The starting design was a nanobody of 126 residues, paired with a bacterial VOC domain-containing protein. It had no well-defined way of sitting on that target: the modelling could not place it with any confidence.

Target: MIEGISAITLGTHDMARAVHFYRSLGFELLYGGEAAAFTSFRAGTGYLNLTAQPDDKHWSWWGRVIFYVADVDGTYERARAADWQPSSTPRDAEWGERYFHLTDPDGHELSFARPLS

Starting nanobody: QVQLVESGGGLVQAGGSLRLSCAASGRTSSIILMGWFRQAPGKEREIVGAILGAAGGLYYADSVRGRVTISRDYAQNTVYLQMNSLKPEDTAVYYCAAALPGEGLKLEDRGSYDYWGQGTQVTVSS

In silico complex, binder last:
């Protein structure tokens, strides 16, 4: 039986830039940091991890990670205040969630969402 | 407020094996890193190996690589150090240590760890 997702680990070519990005959005750092080869953030009962990769390691689009957050509009405003560029303002989806999309500095696509009810 | 209690130390012949246990209690959900250190008489406390939470993997010092295995029982909040092919040079007090979340933690650096056990003596006779 699959019991859940323990972690998502994303590659980065610039740990300091990636750490700054996730901290600016309110992610709680648990281990690592700007100079580390591996950094971990709390993501509810699981983790969001970053692993440093050499410059010649390449990746392509692979999908997105969707994070539930308590305040979608507040998270959007944090992103804008830190000069990150969400692809749109938050919207209410026909499937019953409020959301917006944001791409991290390494090209990984993210969504921040919350159920409307 | 985490408490660590080591057990399993003792006297063993060279070439033998021991399994050390470290039971953690208190606010253990905050721990991101658990490690084993050892201190021989007149020497500094040195890393033996560590386990990083968040699926971050295992680390072993070169001096013990291939001879030790770290494992974890999440249900009982216990970390084990299985030591095989023991040598007289492995004689030391072995300590369990735990670290709270923090930026810049280094798993081999004793300064990164916030909580320490009392230690358990391992003596390897020739």
């Amino acid at each position: 039986m699959i019991e859940g997702i323990s972690a998502i680990t994303l590659g980065t070519h610039d740990m300091a830039r990636a750490v700054h990005f996730y901290r600016s959005l309110g992610f709680e750092l648990l281990y690592g940091g700007e100079a580390a080869a591996f950094t971990s953030f709390r993501a509810g009962t699981g983790y969001l991890n970053l692993t440093a990769q050499p410059d010649d390691k390449h990746w392509s689009w692979w999908g997105r990670v969707i994070f539930y957050v308590a305040d979608v509009d507040g998270t959007y405003e944090r992103a804008r205040a830190a000069d990150w560029q969400p692809s749109s303002t938050p919207r209410d989806a026909e499937w019953g969630e409020r959301y917006f999309h944001l791409t991290d500095p390494d090209g990984h696509e993210l969504s921040f969402a919350r159920p409307l009810s | 407020q985490v408490q660590l209690v080591e057990s399993g130390g003792g006297l063993v012949q060279a070439g033998g094996s021991l399994r050390l246990s470290c039971a953690a209690s208190g606010r253990t959900s905050s721990i991101i890193l658990m490690g084993w250190f050892r201190q021989a008489p007149g020497k500094e406390r040195e890393i033996v190996g560590a386990i990083l939470g968040a699926a971050g993997g295992l680390y072993y010092a070169d001096s013990v690589r291939g001879r030790v295995t770290i494992s974890r029982d999440y249900a009982q909040n216990t970390v084990y150090l299985q030591m095989n092919s023991l040598k007289p040079e492995d004689t030391a007090v072995y300590y369990c240590a735990a670290a709270l979340p923090g930026e810049g933690l280094k798993l081999e650096d004793r300064g990164s760890y916030d909580y320490w056990g009392q230690g358990t003596q391992v003596t390897v006779s020739s």

All the structures and binding effects here are computed estimates that experiments would have to confirm. Residues are numbered sequentially along each chain, not by an antibody scheme, and every swap was made in the nanobody, whose binding loops are CDR1, CDR2 and CDR3.

## Candidate 1: G53→L

For this binder, G53→L in CDR2 was predicted to help binding. The nanobody now settled into a defined position, although the new leucine only grazed the target's Y47. So little contact hardly explains the gain; perhaps replacing a flexible glycine steadied the loop. This became the running best.

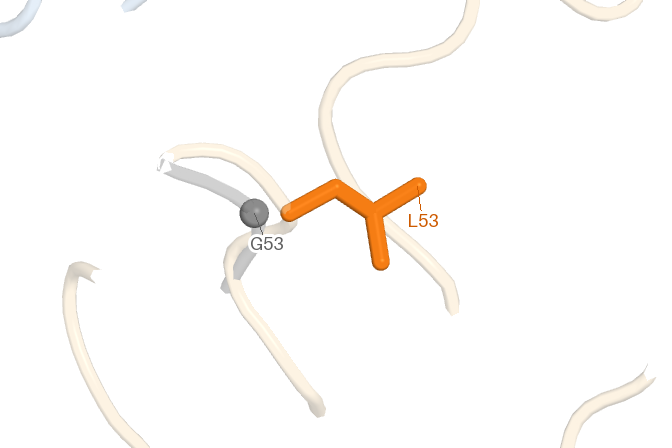
G53→L, with no target residue close enough to draw; close-ups show the old side chain in gray, the new one in orange and target residues in blue. These views use one predicted model apiece and draw its polar contacts as dashes; the text goes by what most predictions agree on, which may be fewer bonds.

## Candidate 2: L33→I and L105→F

Swapping in L33→I in CDR1 and L105→F in CDR3 left a much weaker predicted binder. Both leucines had rested against the target's Y31, and without them the nanobody could no longer be placed reliably. The replacements were still hydrophobic, which suggests that shape mattered around this tyrosine, though either swap could have been responsible. Neither was kept.

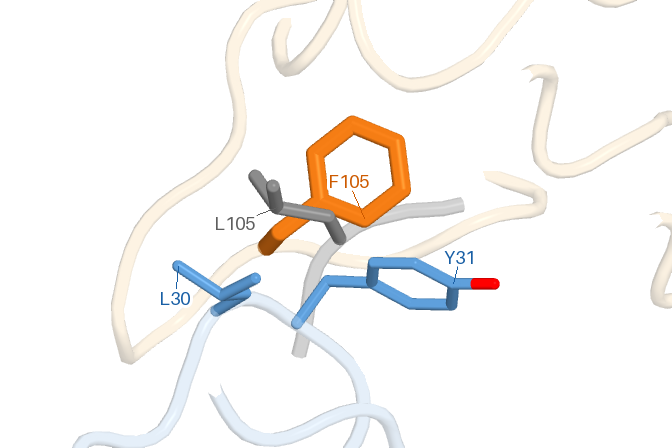
L105→F beside the target's L30 and Y31.

## Candidate 3: L33→A and G102→F

On this prediction, L33→A with G102→F in CDR3 made binding far weaker. Alanine shortened a side chain that had reached the target's Y31, while phenylalanine added bulk where G102 had made a backbone-to-backbone hydrogen bond with the target's L30. Either might explain why the binding position became uncertain, and both were dropped.

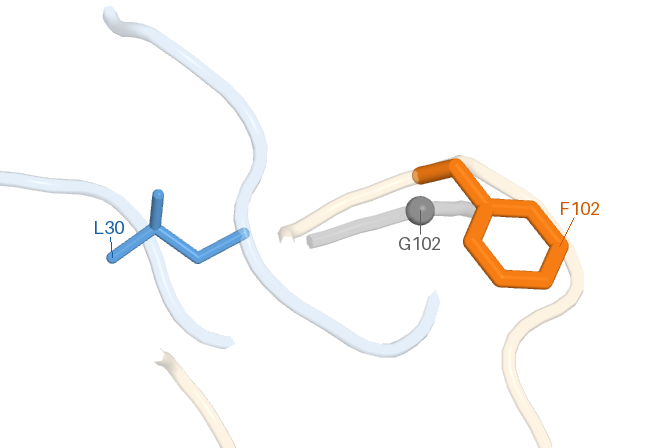
G102→F beside the target's L30.

## Candidate 4: S29→K

S29→K in CDR1 was roughly binding-neutral in the model. Neither serine nor lysine made lasting contact with the target. Elsewhere, the nanobody's L33 lost its contact with the target's Y31, at no evident overall cost. The running best kept its serine.

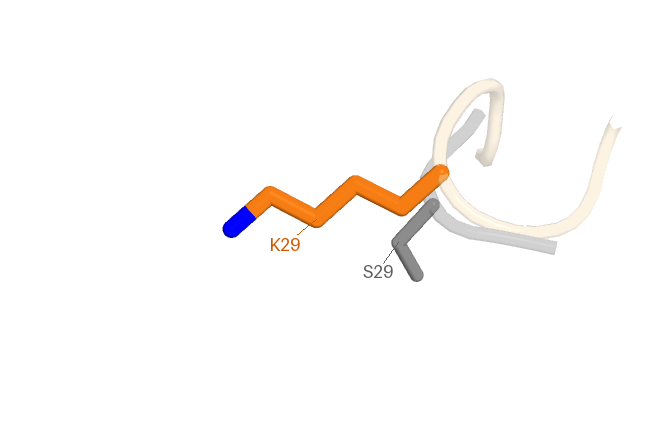
S29→K, with no target residue near enough to show.

## Candidate 5: S29→D and K106→P

Introducing S29→D and the CDR3 swap K106→P gave a weaker predicted binder. S29 had no stable partner and K106 only brushed the target's Y31, so the contacts say little about why the placement became unreliable. Proline restricts the backbone and may have bent CDR3 unfavorably, but the aspartate could also have contributed. The pair was discarded.

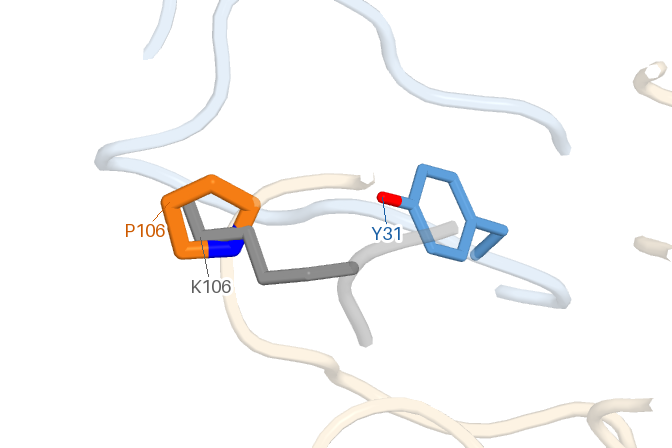
K106→P near the target's Y31.

## Candidate 6: A54→V and L105→V

By the calculation, A54→V in CDR2 and L105→V made binding much weaker. A54 had nestled against the target's Y47 and L105 against its Y31; afterwards, no clear arrangement emerged. Valine is bulkier than alanine and shorter than leucine, so it may have crowded one spot or underfilled the other. Neither swap went forward.

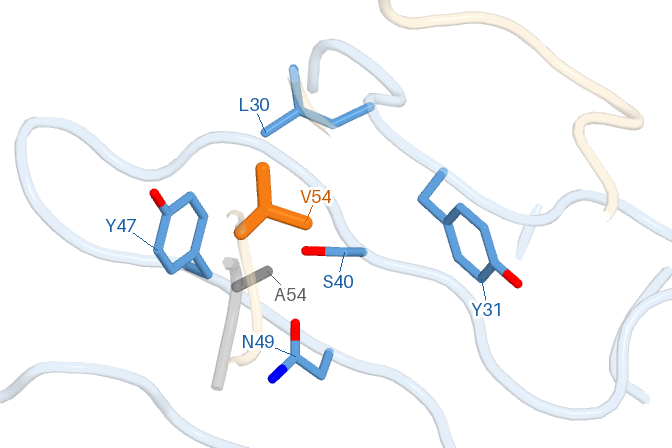
A54→V among the target's L30, Y31, S40, Y47 and N49.

## Candidate 7: G102→I

For this nanobody, G102→I was expected to hinder binding severely. This swap alone was enough to leave the complex without a dependable structure. Glycine lacks a side chain and can adopt backbone angles that other residues resist, which probably let it get close enough to hydrogen-bond with the backbone of the target's L30. G102 stayed.

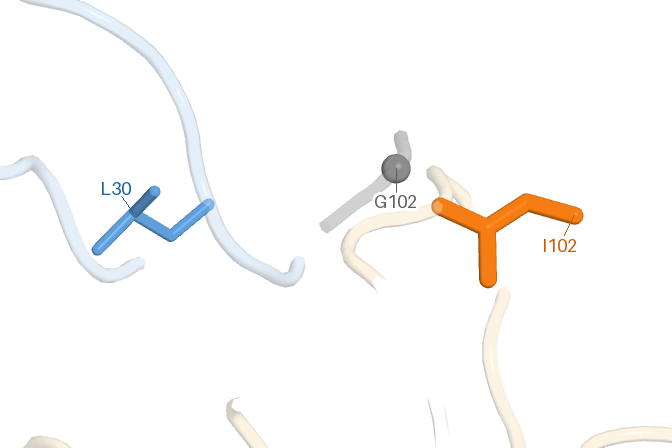
G102→I next to the target's L30.

## Candidate 8: G56→L and G102→F

With G56→L in CDR2 and G102→F swapped in, the nanobody was a far weaker binder in the model. G56 had no consistent target contact, whereas G102 had its backbone bond to the target's L30. The placement again became uncertain, as it had with every bulky residue at 102. That made phenylalanine the likelier cause, though G56→L was not tested alone. Both were set aside.

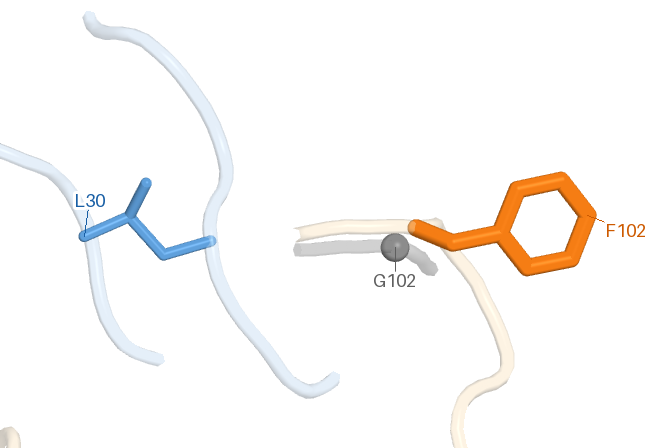
G102→F and the target's L30.

## Candidate 9: A54→S

On this prediction, A54→S made binding stronger. Serine kept the contact with the target's Y47 and added a hydrogen bond to its S40, plus a backbone-mediated one to its N49. Next door, the nanobody's A55 came to lie against the target's F38.

Serine is little larger than alanine but carries a hydroxyl, which apparently suited a tight spot with polar neighbors. Valine, tried earlier, offered only extra bulk. S54 joined L53 in the running best.

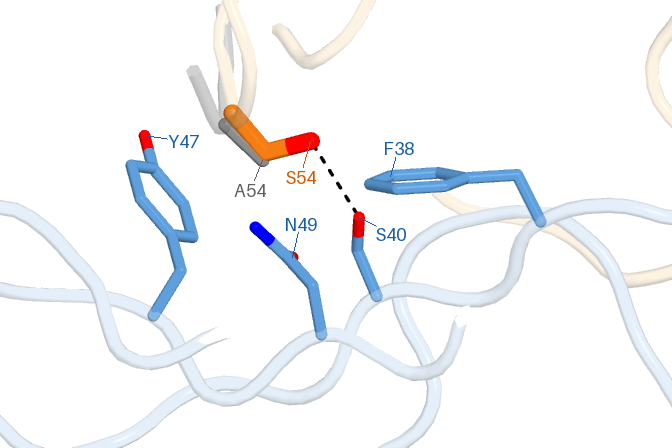
A54→S with the target's F38, S40, Y47 and N49.

## Candidate 10: L52→F

L52→F in CDR2 was computed to hinder binding greatly. Leucine had touched both Y31 and F38 on the target. Another aromatic ring might seem a natural partner for them, but the nanobody lost its defined position, probably because the larger, rigid side chain did not fit. L52 was retained.

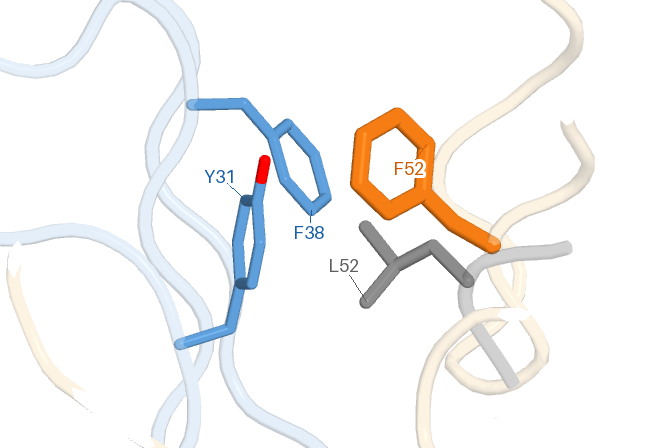
L52→F beside the target's Y31 and F38.

## Candidate 11: R110→I

Swapping in R110→I in CDR3 left an about equally good predicted binder. Neither residue engaged the target consistently, which likely explains why trading a charge for a hydrophobic group mattered so little. The running best was unchanged.

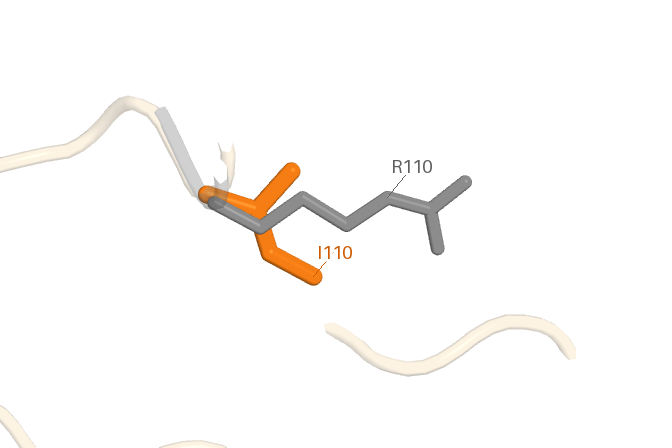
R110→I, with no target residue within drawing range.

## Candidate 12: L53→M and E103→N

In the model, L53→M with E103→N in CDR3 made binding weaker. Methionine skimmed the target's Y47 just as leucine had. E103, however, had formed a salt bridge with the target's R23 and leaned against its L29 and G33, and the shorter, uncharged asparagine kept only L29. The lost charge pair was the most plausible cause, although the swaps were not separated. Neither was adopted.

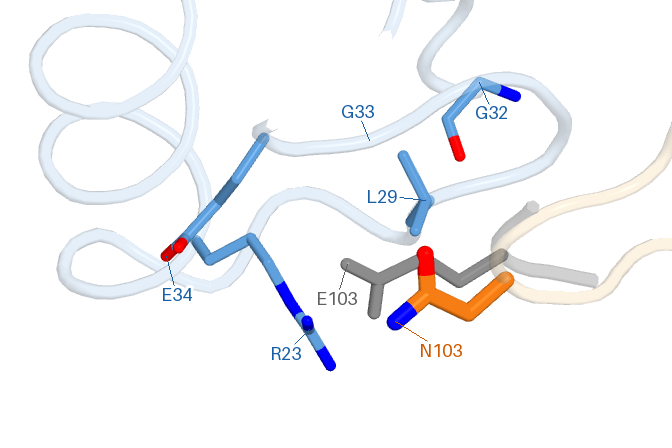
E103→N with the target's R23, L29, G32, G33 and E34.

## Candidate 13: L52→T and S54→I

Together, L52→T and S54→I were predicted to hinder binding badly, and no trustworthy placement remained. Threonine offered less hydrophobic surface for the target's Y31 and F38. Isoleucine removed serine's hydroxyl and added bulk by the target's S40, Y47 and N49. Either could have done the damage, and both were rejected.

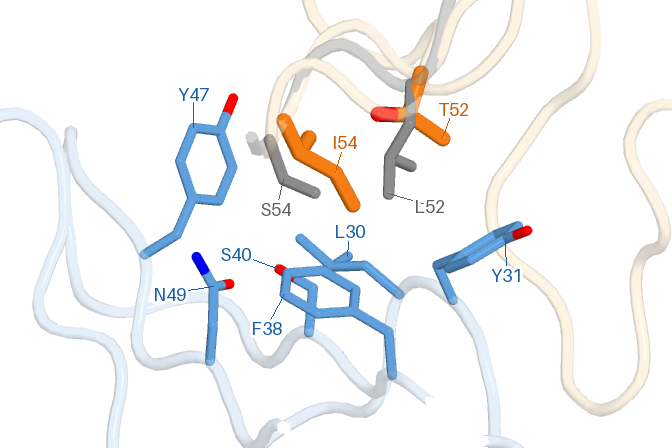
S54→I and L52→T among the target's L30, Y31, F38, S40, Y47 and N49.

## Candidate 14: G57→I and L107→M

Bringing in G57→I in CDR2 and L107→M in CDR3 produced a stronger predicted binder. G57 had made no regular contact, but isoleucine reached the target's F38. Methionine, longer and more flexible than leucine, turned a glancing touch on the target's Y31 into real packing. Both added hydrophobic contact with aromatic rings, so either or both may have helped. The running best took both.

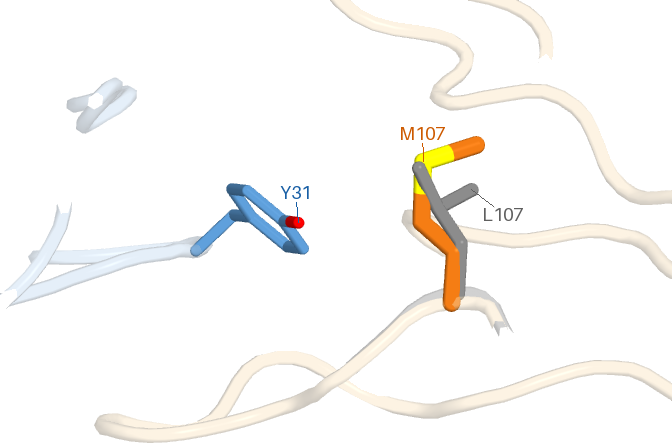
L107→M beside the target's Y31.

## Candidate 15: S29→R and L58→P

On this prediction, S29→R with L58→P in CDR2 made binding stronger. S29, which by now lightly touched the target's R42, gave way to an arginine linked to it by a backbone-mediated hydrogen bond, though this also brought like charges together. Position 58 stayed out of steady contact, but proline may have stiffened the loop.

The contacts did not settle which swap helped, and lysine's neutral result at 29 suggests that positive charge alone was not the reason. Both swaps were carried forward.

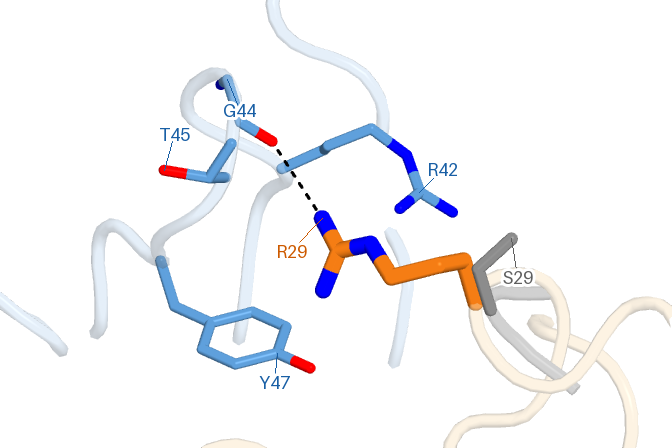
S29→R near the target's R42, G44, T45 and Y47.

## The resulting design

The best design overall combined S29→R, G53→L, A54→S, G57→I, L58→P and L107→M. It was predicted to bind far better than the start, with a confidently modelled interface.

Final nanobody: QVQLVESGGGLVQAGGSLRLSCAASGRTRSIILMGWFRQAPGKEREIVGAILLSAGIPYYADSVRGRVTISRDYAQNTVYLQMNSLKPEDTAVYYCAAALPGEGLKMEDRGSYDYWGQGTQVTVSS

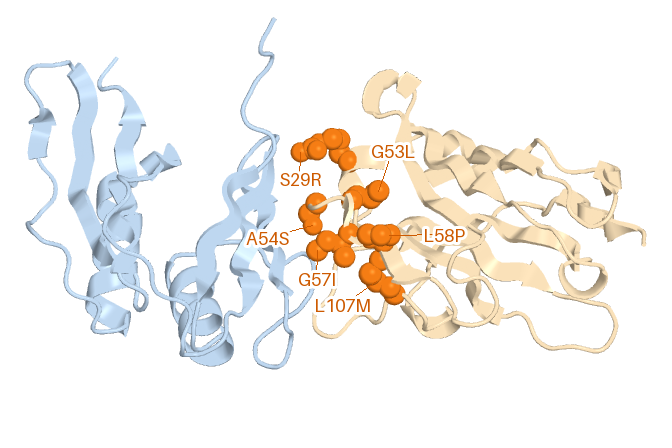
The final complex, with the target in pale blue, the nanobody in pale orange and side chains that differ from the start as orange spheres.

## What this target wants

The predictions favor well-fitted hydrophobic side chains around the target's L30, Y31 and F38. The nanobody's I32 and P101 met L30; its L33, L52, L105 and M107 surrounded Y31; and its L52, A55 and I57 covered F38.

They also favor specific polar partners: a small, hydroxyl-bearing serine at binder position 54 by the target's S40, Y47 and N49, and a negatively charged glutamate at 103 for its R23. Glycines at binder positions 102 and 104 let CDR3 pair with the backbone of the target's L30 and G32. Leucine at 53 was favored despite little contact, while R29 and P58 were supported only as a pair.

The clearest things to avoid are bulk at binder position 102 and phenylalanine at 52. On evidence from paired swaps only, the predictions also argue against branched hydrophobic residues at 54, losing the charge at 103, and replacing the leucines at 33 and 105.